The starting design is a nanobody that lays its CDR3 loop along a strand of the target, a chalcone/stilbene synthase C-terminal domain-containing protein from Planctomycetota.

Target sequence: MSWRIGNHGFEMGLSRRVPELLRAHTRAWIEPWLAGHGLGTRDVGSWAVHPGGPSIITAVQQSLALDDQKVELSRRILRDHGNMSSPTVLFILDALMHANARRPWVTLAFGPGLAGEAMLLA

Starting nanobody: QVQLVESGGGLVQAGGSLRLSCAASGSISDFSIMGWYRQAPGKERELVAAIARNGKTKYADSVKGRFTISRDNAKNTVYLQMNSLKPEDTAVYYCNFRETRKSYGVVTLRLYWGKGTPVTVSS

This is the structural model for those sequences.
């Protein structure tokens, strides 16, 4: 049996399948982590999702059942600055501060191989 | 940079056993959760088993009683012992490690995935 679709095909298909994987699994990744810090997803004031595109923001919103207001900053960043391939944490923090976003904040970023990073800022 | 390497997959007859391993290389980290997902052709990737730092485990209903997850924290390695294998266990198996850190008042979660190891169970 060839491993082509499992390794290389999956990496090639990440741009097409990344939103579905995020929709299916983001809640399972994030909810227990927040619970370990005494928070449910609804206790988070603002979510800043690294804008890989509108479909990434939508997938995270659907997975976590977030109201539009909770992801509005993410959509504004995408609208105003495009799909930045590697925005720095300082840029995201500046955007949250400038928008006077409701705290606590969670930032989410996903990279190659679905490597992911989330930060909680109270 | 952390890289996850799976091993132990292959072809096995129904009723047989396999033991999967996944080791983290690169910088040394203390991972909060280690786990296994699988993806069969045409299906979504699903959780198979997960194990926390304190040894607490979770299993998908479809594998409960047949699969056992364990971890070796000193080696940053997770294992999946798969017994009584069925053709429906045929999938690519991916390890997934989670790292939680707190630094300068910021709490971060990092997720790592292996490239996957195929398992085929023939009748």
């Amino acid at each position: 049996m060839s491993w082509r679709i499992g390794n290389h095909g999956f990496e090639m298909g990440l741009s097409r399948r990344v939103p579905e994987l995020l929709r299916a699994h983001t809640r399972a990744w994030i909810e227990p982590w927040l619970a370990g810090h005494g928070l449910g997803t609804r206790d988070v004031g603002s979510w800043a999702v690294h804008p890989g595109g509108p479909s990434i923001i939508t997938a995270v919103q659907q997975s976590l059942a977030l109201d539009d207001q909770k992801v509005e900053l993410s959509r504004r960043i995408l609208r105003d600055h495009g799909n930045m391939s590697s925005p720095t944490v300082l840029f995201i923090l500046d955007a949250l501060m400038h928008a006077n976003a409701r705290r606590p904040w969670v930032t989410l970023a996903f990279g190659p191989g679905l490597a992911g990073e989330a930060m909680l800022l109270a | 940079q952390v890289q996850l390497v799976e091993s132990g997959g292959g072809l096995v007859q129904a009723g047989g056993s396999l033991r999967l391993s996944c080791a983290a290389s690169g910088s040394i980290s203390d991972f909060s959760i280690m786990g296994w997902y699988r993806q069969a052709p045409g299906k979504e990737r699903e959780l198979v088993a997960a194990i926390a730092r304190n040894g607490k485990t979770k299993y998908a209903d479809s594998v409960k009683g047949r699969f056992t997850i364990s971890r070796d924290n000193a080696k940053n390695t997770v294992y999946l012992q798969m017994n009584s294998l069925k053709p429906e266990d045929t999938a690519v198996y991916y390890c997934n490690f989670r790292e939680t850190r707190k630094s300068y008042g910021v709490v971060t979660l990092r997720l790592y995935w292996g490239k996957g190891t195929p398992v085929t169970v023939s009748s």

All structures and binding changes here are computed by a model, not measured. Numbering is sequential along each chain and follows no antibody scheme.

Binder Val107, Leu109 and Leu111 form backbone hydrogen bonds with target Leu120, Ala118 and Gly116, while their side chains meet the target's helical residues Trp29, Trp33 and His37. Alternating with them, binder Val106 and Thr108 touch target Met119, and binder Arg110 forms a salt bridge with target Glu117. Binder Arg98 reaches target Ala28 and Trp29, and the framework contacts target His25 and Leu114. Each design makes substitutions in the incumbent, the best binder so far.

Val107Tyr is predicted to stabilize the complex. The valine lies against target Trp33 and His37, whereas the tyrosine lies against His37 and Leu120 and keeps the backbone bond. The larger ring may better span the space between helix and strand. This design becomes the incumbent.

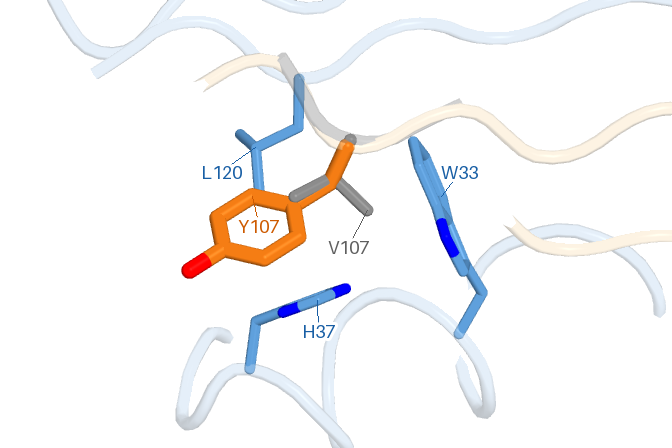
Val107Tyr, with the old side chain in gray, the new one in orange and target Trp33, His37 and Leu120 in blue. Here and below, any dashes link polar atoms that lie close in one sampled model; the text counts only contacts that most of the models share.

Gly105Ala + Val106Lys is expected to hurt. Alanine adds only glancing contact at the target's C-terminus, and lysine keeps the valine's contact with target Met119 but loses Leu121. A charged side chain may suit this nonpolar patch poorly, though the loss of a flexible glycine could also matter. Neither substitution is kept.

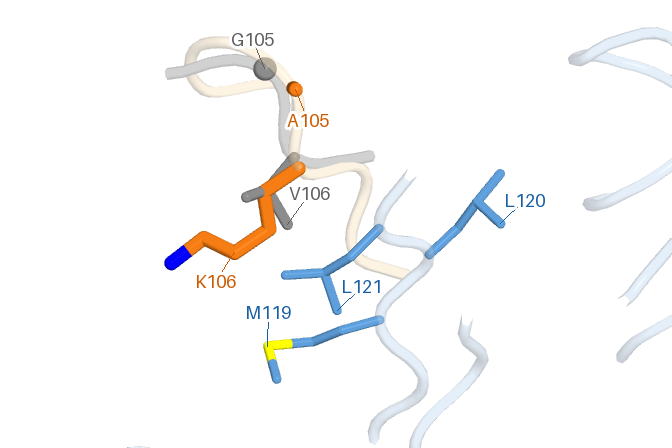
Gly105Ala + Val106Lys beside target Met119, Leu120 and Leu121.

Val106Ile leaves predicted stability essentially unchanged. Both side chains rest on target Met119 and Leu121, so the extra carbon finds no new partner. Valine stays.

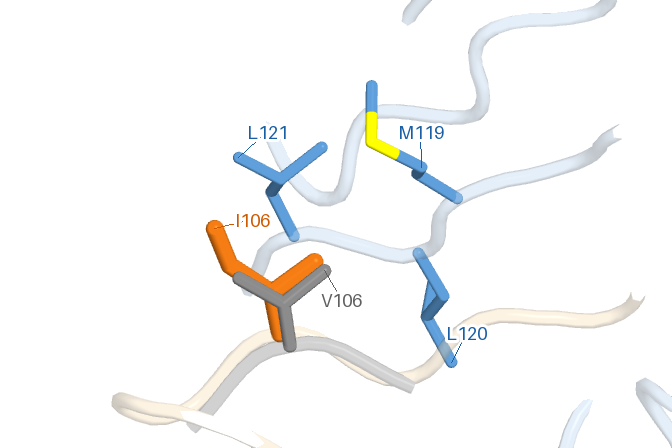
Val106Ile with target Met119, Leu120 and Leu121.

With Leu109Ile, the complex is predicted to be destabilized. In the incumbent, the leucine leans on target Trp33. Isoleucine also touches target Trp29 and Ala118, but binder Arg45, in the framework, loses its backbone hydrogen bond to target His25. Branching near the backbone may alter how the nanobody sits, at a cost the added contacts do not repay. The incumbent stands.

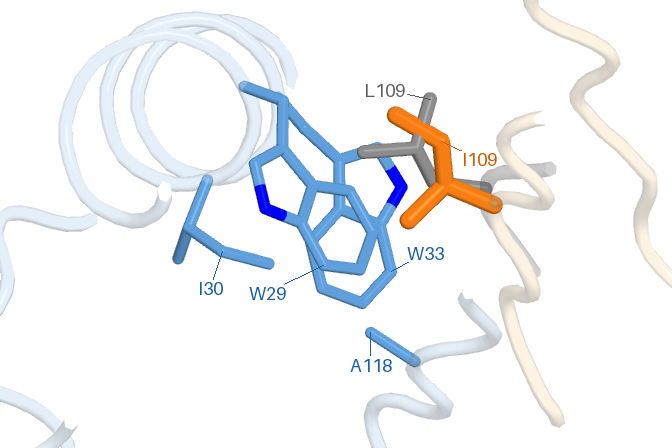
Leu109Ile among target Trp29, Ile30, Trp33 and Ala118.

Leu109Pro + Arg110His is expected to hurt badly. The model cannot place this binder reliably, so its contacts are unknown. Proline lacks the amide hydrogen used in strand pairing, here with target Ala118, and histidine is a short, mostly neutral replacement for the arginine facing target Glu117. Either could be responsible, and both are dropped.

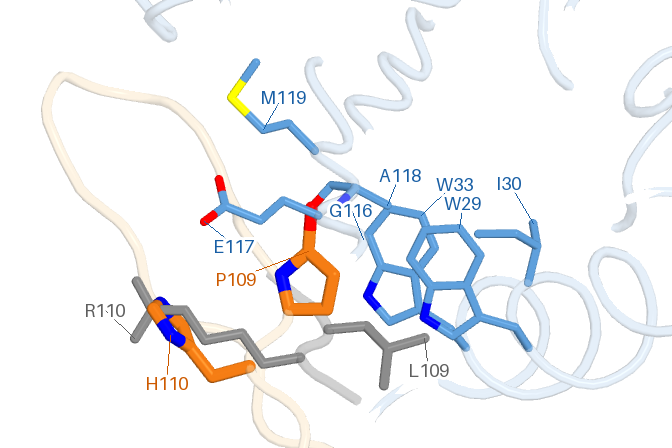
Leu109Pro + Arg110His with target Trp29, Trp33 and the strand from Gly116 to Met119.

Val106Pro + Tyr107Trp is predicted to destabilize the complex severely. No trustworthy binding geometry emerges. Proline may distort the backbone next to the bond with target Leu120, or tryptophan may be too bulky beside target His37. The pair is discarded without the causes being separated.

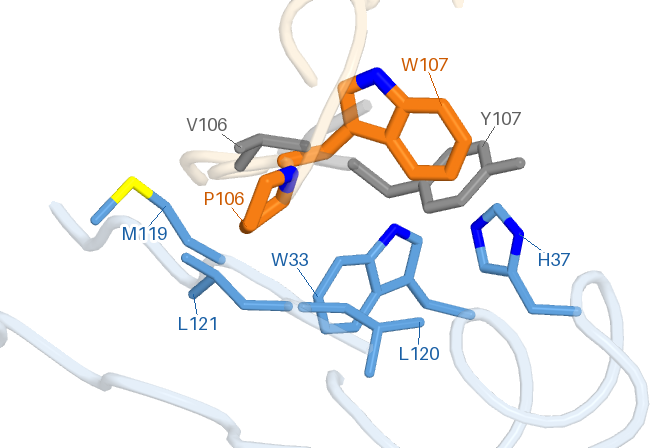
Val106Pro + Tyr107Trp laid onto the incumbent's pose, near target Trp33, His37, Met119, Leu120 and Leu121.

Leu111Ser is expected to hurt. Serine keeps the backbone bond to target Gly116 and the contact with Trp29, to which it also hydrogen-bonds. The binder shifts, however: its Tyr94 and Tyr112 gain contact with target His25 and Ala115, while its Trp113 comes away from target Leu114. The new interactions apparently do not replace leucine's nonpolar bulk, and leucine is retained.

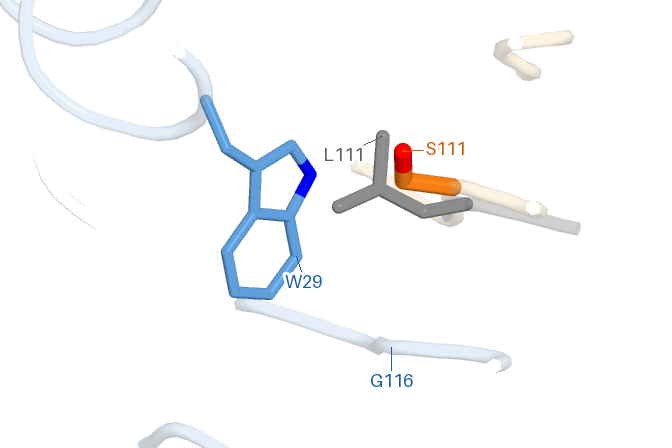
Leu111Ser next to target Trp29 and Gly116.

For Thr100Gly, the prediction is a less stable complex. This CDR3 threonine only grazes target Trp33, and glycine makes no consistent contact. So small a change hardly explains the result, although a more flexible loop might. The substitution is rejected.

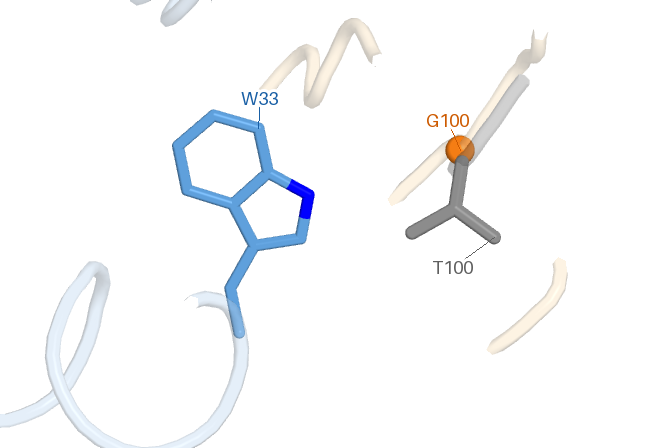
Thr100Gly and target Trp33.

Leu109Gln is predicted to destabilize the complex. Glutamine preserves both the contact with target Trp33 and the backbone bond to Ala118, so the contacts offer no clear reason. One possibility is that its amide is partly buried without a hydrogen-bond partner. The incumbent is unchanged.

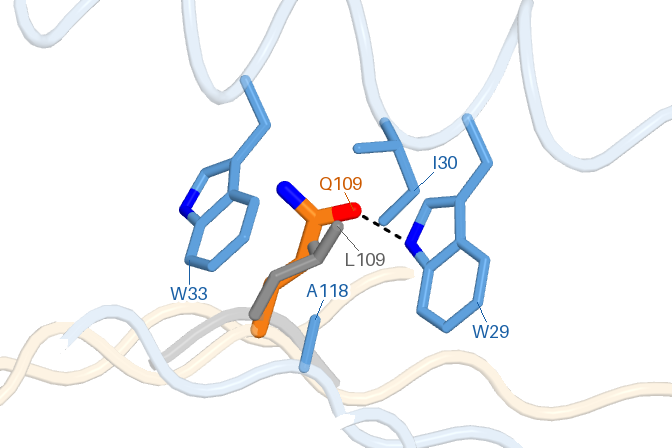
Leu109Gln with target Trp29, Ile30, Trp33 and Ala118.

Together, Tyr107Leu + Leu109Glu are expected to hurt. Leucine keeps the tyrosine's partners, target His37 and Leu120, and glutamate gains a hydrogen bond to target Trp29. The binder moves, rearranging its framework contacts around target His25. Placing a charge among aromatic rings may be costly, as may losing the tyrosine ring. Neither is carried forward.

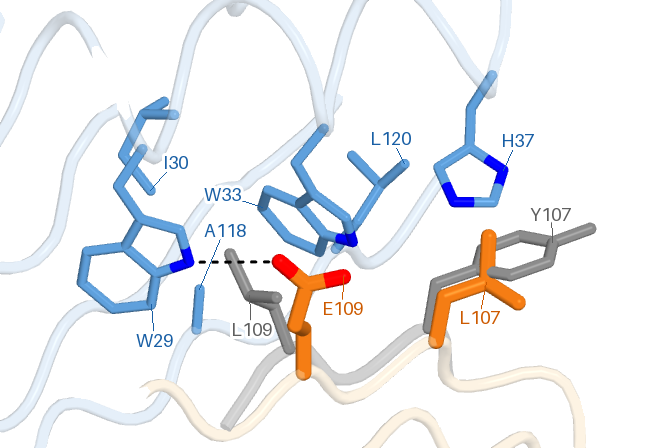
Tyr107Leu + Leu109Glu amid target Trp29, Trp33, His37, Ala118 and Leu120.

Arg98Tyr + Leu109Gly brings a large predicted destabilization. The binder's placement becomes uncertain. In the incumbent, the arginine rests on target Trp29 and the leucine on Trp33, so this design alters two contacts with the helix at once, and glycine may also loosen the paired strand. The blame cannot be divided, and the design is set aside.

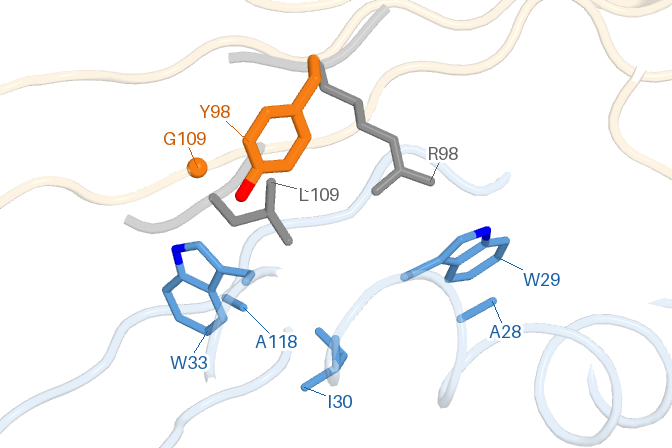
Arg98Tyr + Leu109Gly overlaid on the incumbent's pose, with target Ala28, Trp29, Trp33 and Ala118.

Arg110Glu is expected to hurt greatly. The model finds no dependable arrangement of the two proteins. The likely cause is charge reversal, which replaces the salt bridge to target Glu117 with repulsion between two carboxylates. Arginine stays.

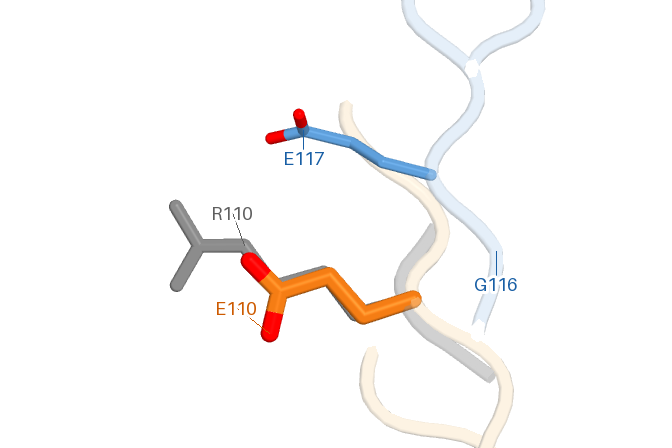
Arg110Glu beside target Gly116 and Glu117.

Thr108Ile + Leu111Phe is predicted to stabilize the complex. Isoleucine touches target Glu117, as the incumbent's threonine does. Where the leucine side chain meets only target Trp29, phenylalanine also reaches target Phe110, Leu114, Ala115 and Gly116. Nearby, binder Tyr112 settles against target Ala115, and binder Trp113 gains a backbone bond to target Leu114, extending the strand pairing. The contacts suggest that the ring fills available space, but neither substitution is tested alone. Both enter the incumbent.

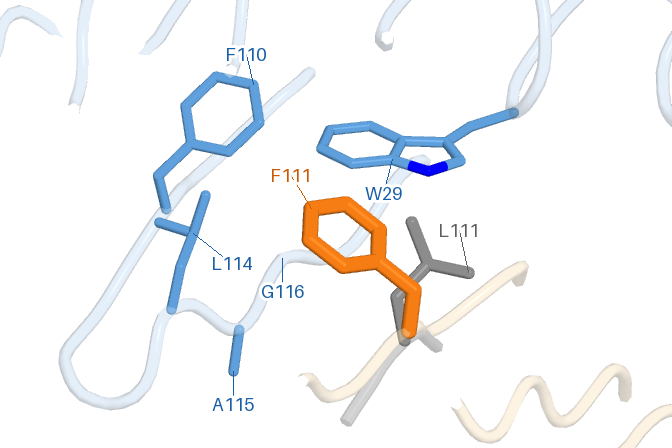
Leu111Phe with target Trp29, Phe110, Leu114, Ala115 and Gly116.

On this background, Leu109Ser is expected to help. Serine keeps the contact with target Trp33 and the backbone bond to Ala118, and adds a hydrogen bond to Trp29. Binder Arg98 regains a hydrogen bond, present at the start, to the backbone of target Ala28, and binder Trp113 now touches target His25. A small, neutral hydroxyl may satisfy target Trp29 without the bulk of isoleucine or glutamine or the charge of glutamate, although those variants lack the neighbouring binder Ile108 and Phe111. Serine is adopted.

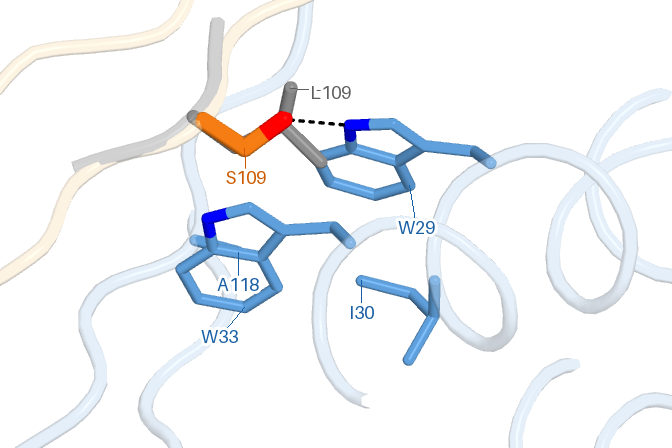
Leu109Ser among target Trp29, Ile30, Trp33 and Ala118.

Tyr112Pro is predicted to destabilize the complex sharply. The tyrosine only brushes target Leu114 and Ala115, yet the proline variant cannot be positioned with confidence. The residue sits between binder Phe111 and Trp113, both backbone-bonded to the target, so proline probably disrupts the geometry of that pairing. Tyrosine remains.

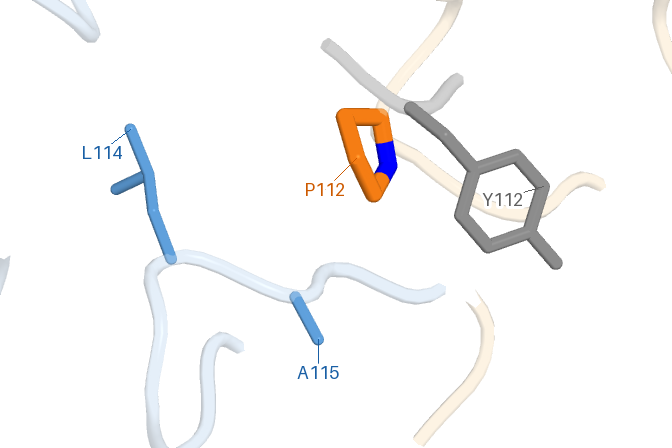
Tyr112Pro near target Leu114 and Ala115.

The best design overall carries Val107Tyr + Thr108Ile + Leu109Ser + Leu111Phe. It is predicted to form a far more stable complex than the starting nanobody, and its interface is modelled with confidence.

Final nanobody: QVQLVESGGGLVQAGGSLRLSCAASGSISDFSIMGWYRQAPGKERELVAAIARNGKTKYADSVKGRFTISRDNAKNTVYLQMNSLKPEDTAVYYCNFRETRKSYGVYISRFYWGKGTPVTVSS

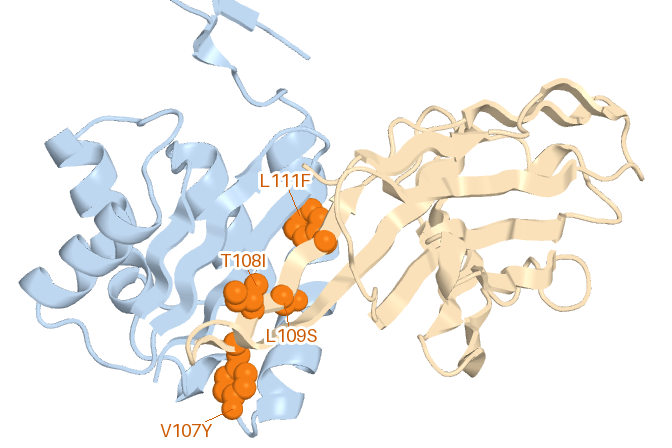
The final complex, with the target in pale blue, the binder in pale orange and side chains that differ from the start as orange spheres.

For this target, the predictions favor an extended binder strand whose positions 107, 109, 111 and 113 pair through the backbone with target Leu120, Ala118, Gly116 and Leu114. On the side facing the helix, they favor tyrosine at 107 against target His37 and Leu120, and a large nonpolar residue at 111 against target Trp29, best represented by phenylalanine in company with binder Ile108. Between those rings, a small, neutral serine at 109 is preferred, hydrogen-bonded to target Trp29. On the other side, they favor valine or isoleucine at 106 over target Met119 and Leu121, and arginine at 110 opposite target Glu117. Binder Arg98 supports the strand at target Ala28 and Trp29, while framework Tyr37, Gln39 and Arg45 meet target His25, Arg17 and Leu21.

The predictions disfavor a negative charge at binder position 110, serine at 111, isoleucine or glutamine at 109, and glycine at 100. Every design with a proline in or beside the paired strand is expected to bind far more weakly, even where the replaced side chain has little contact with the target.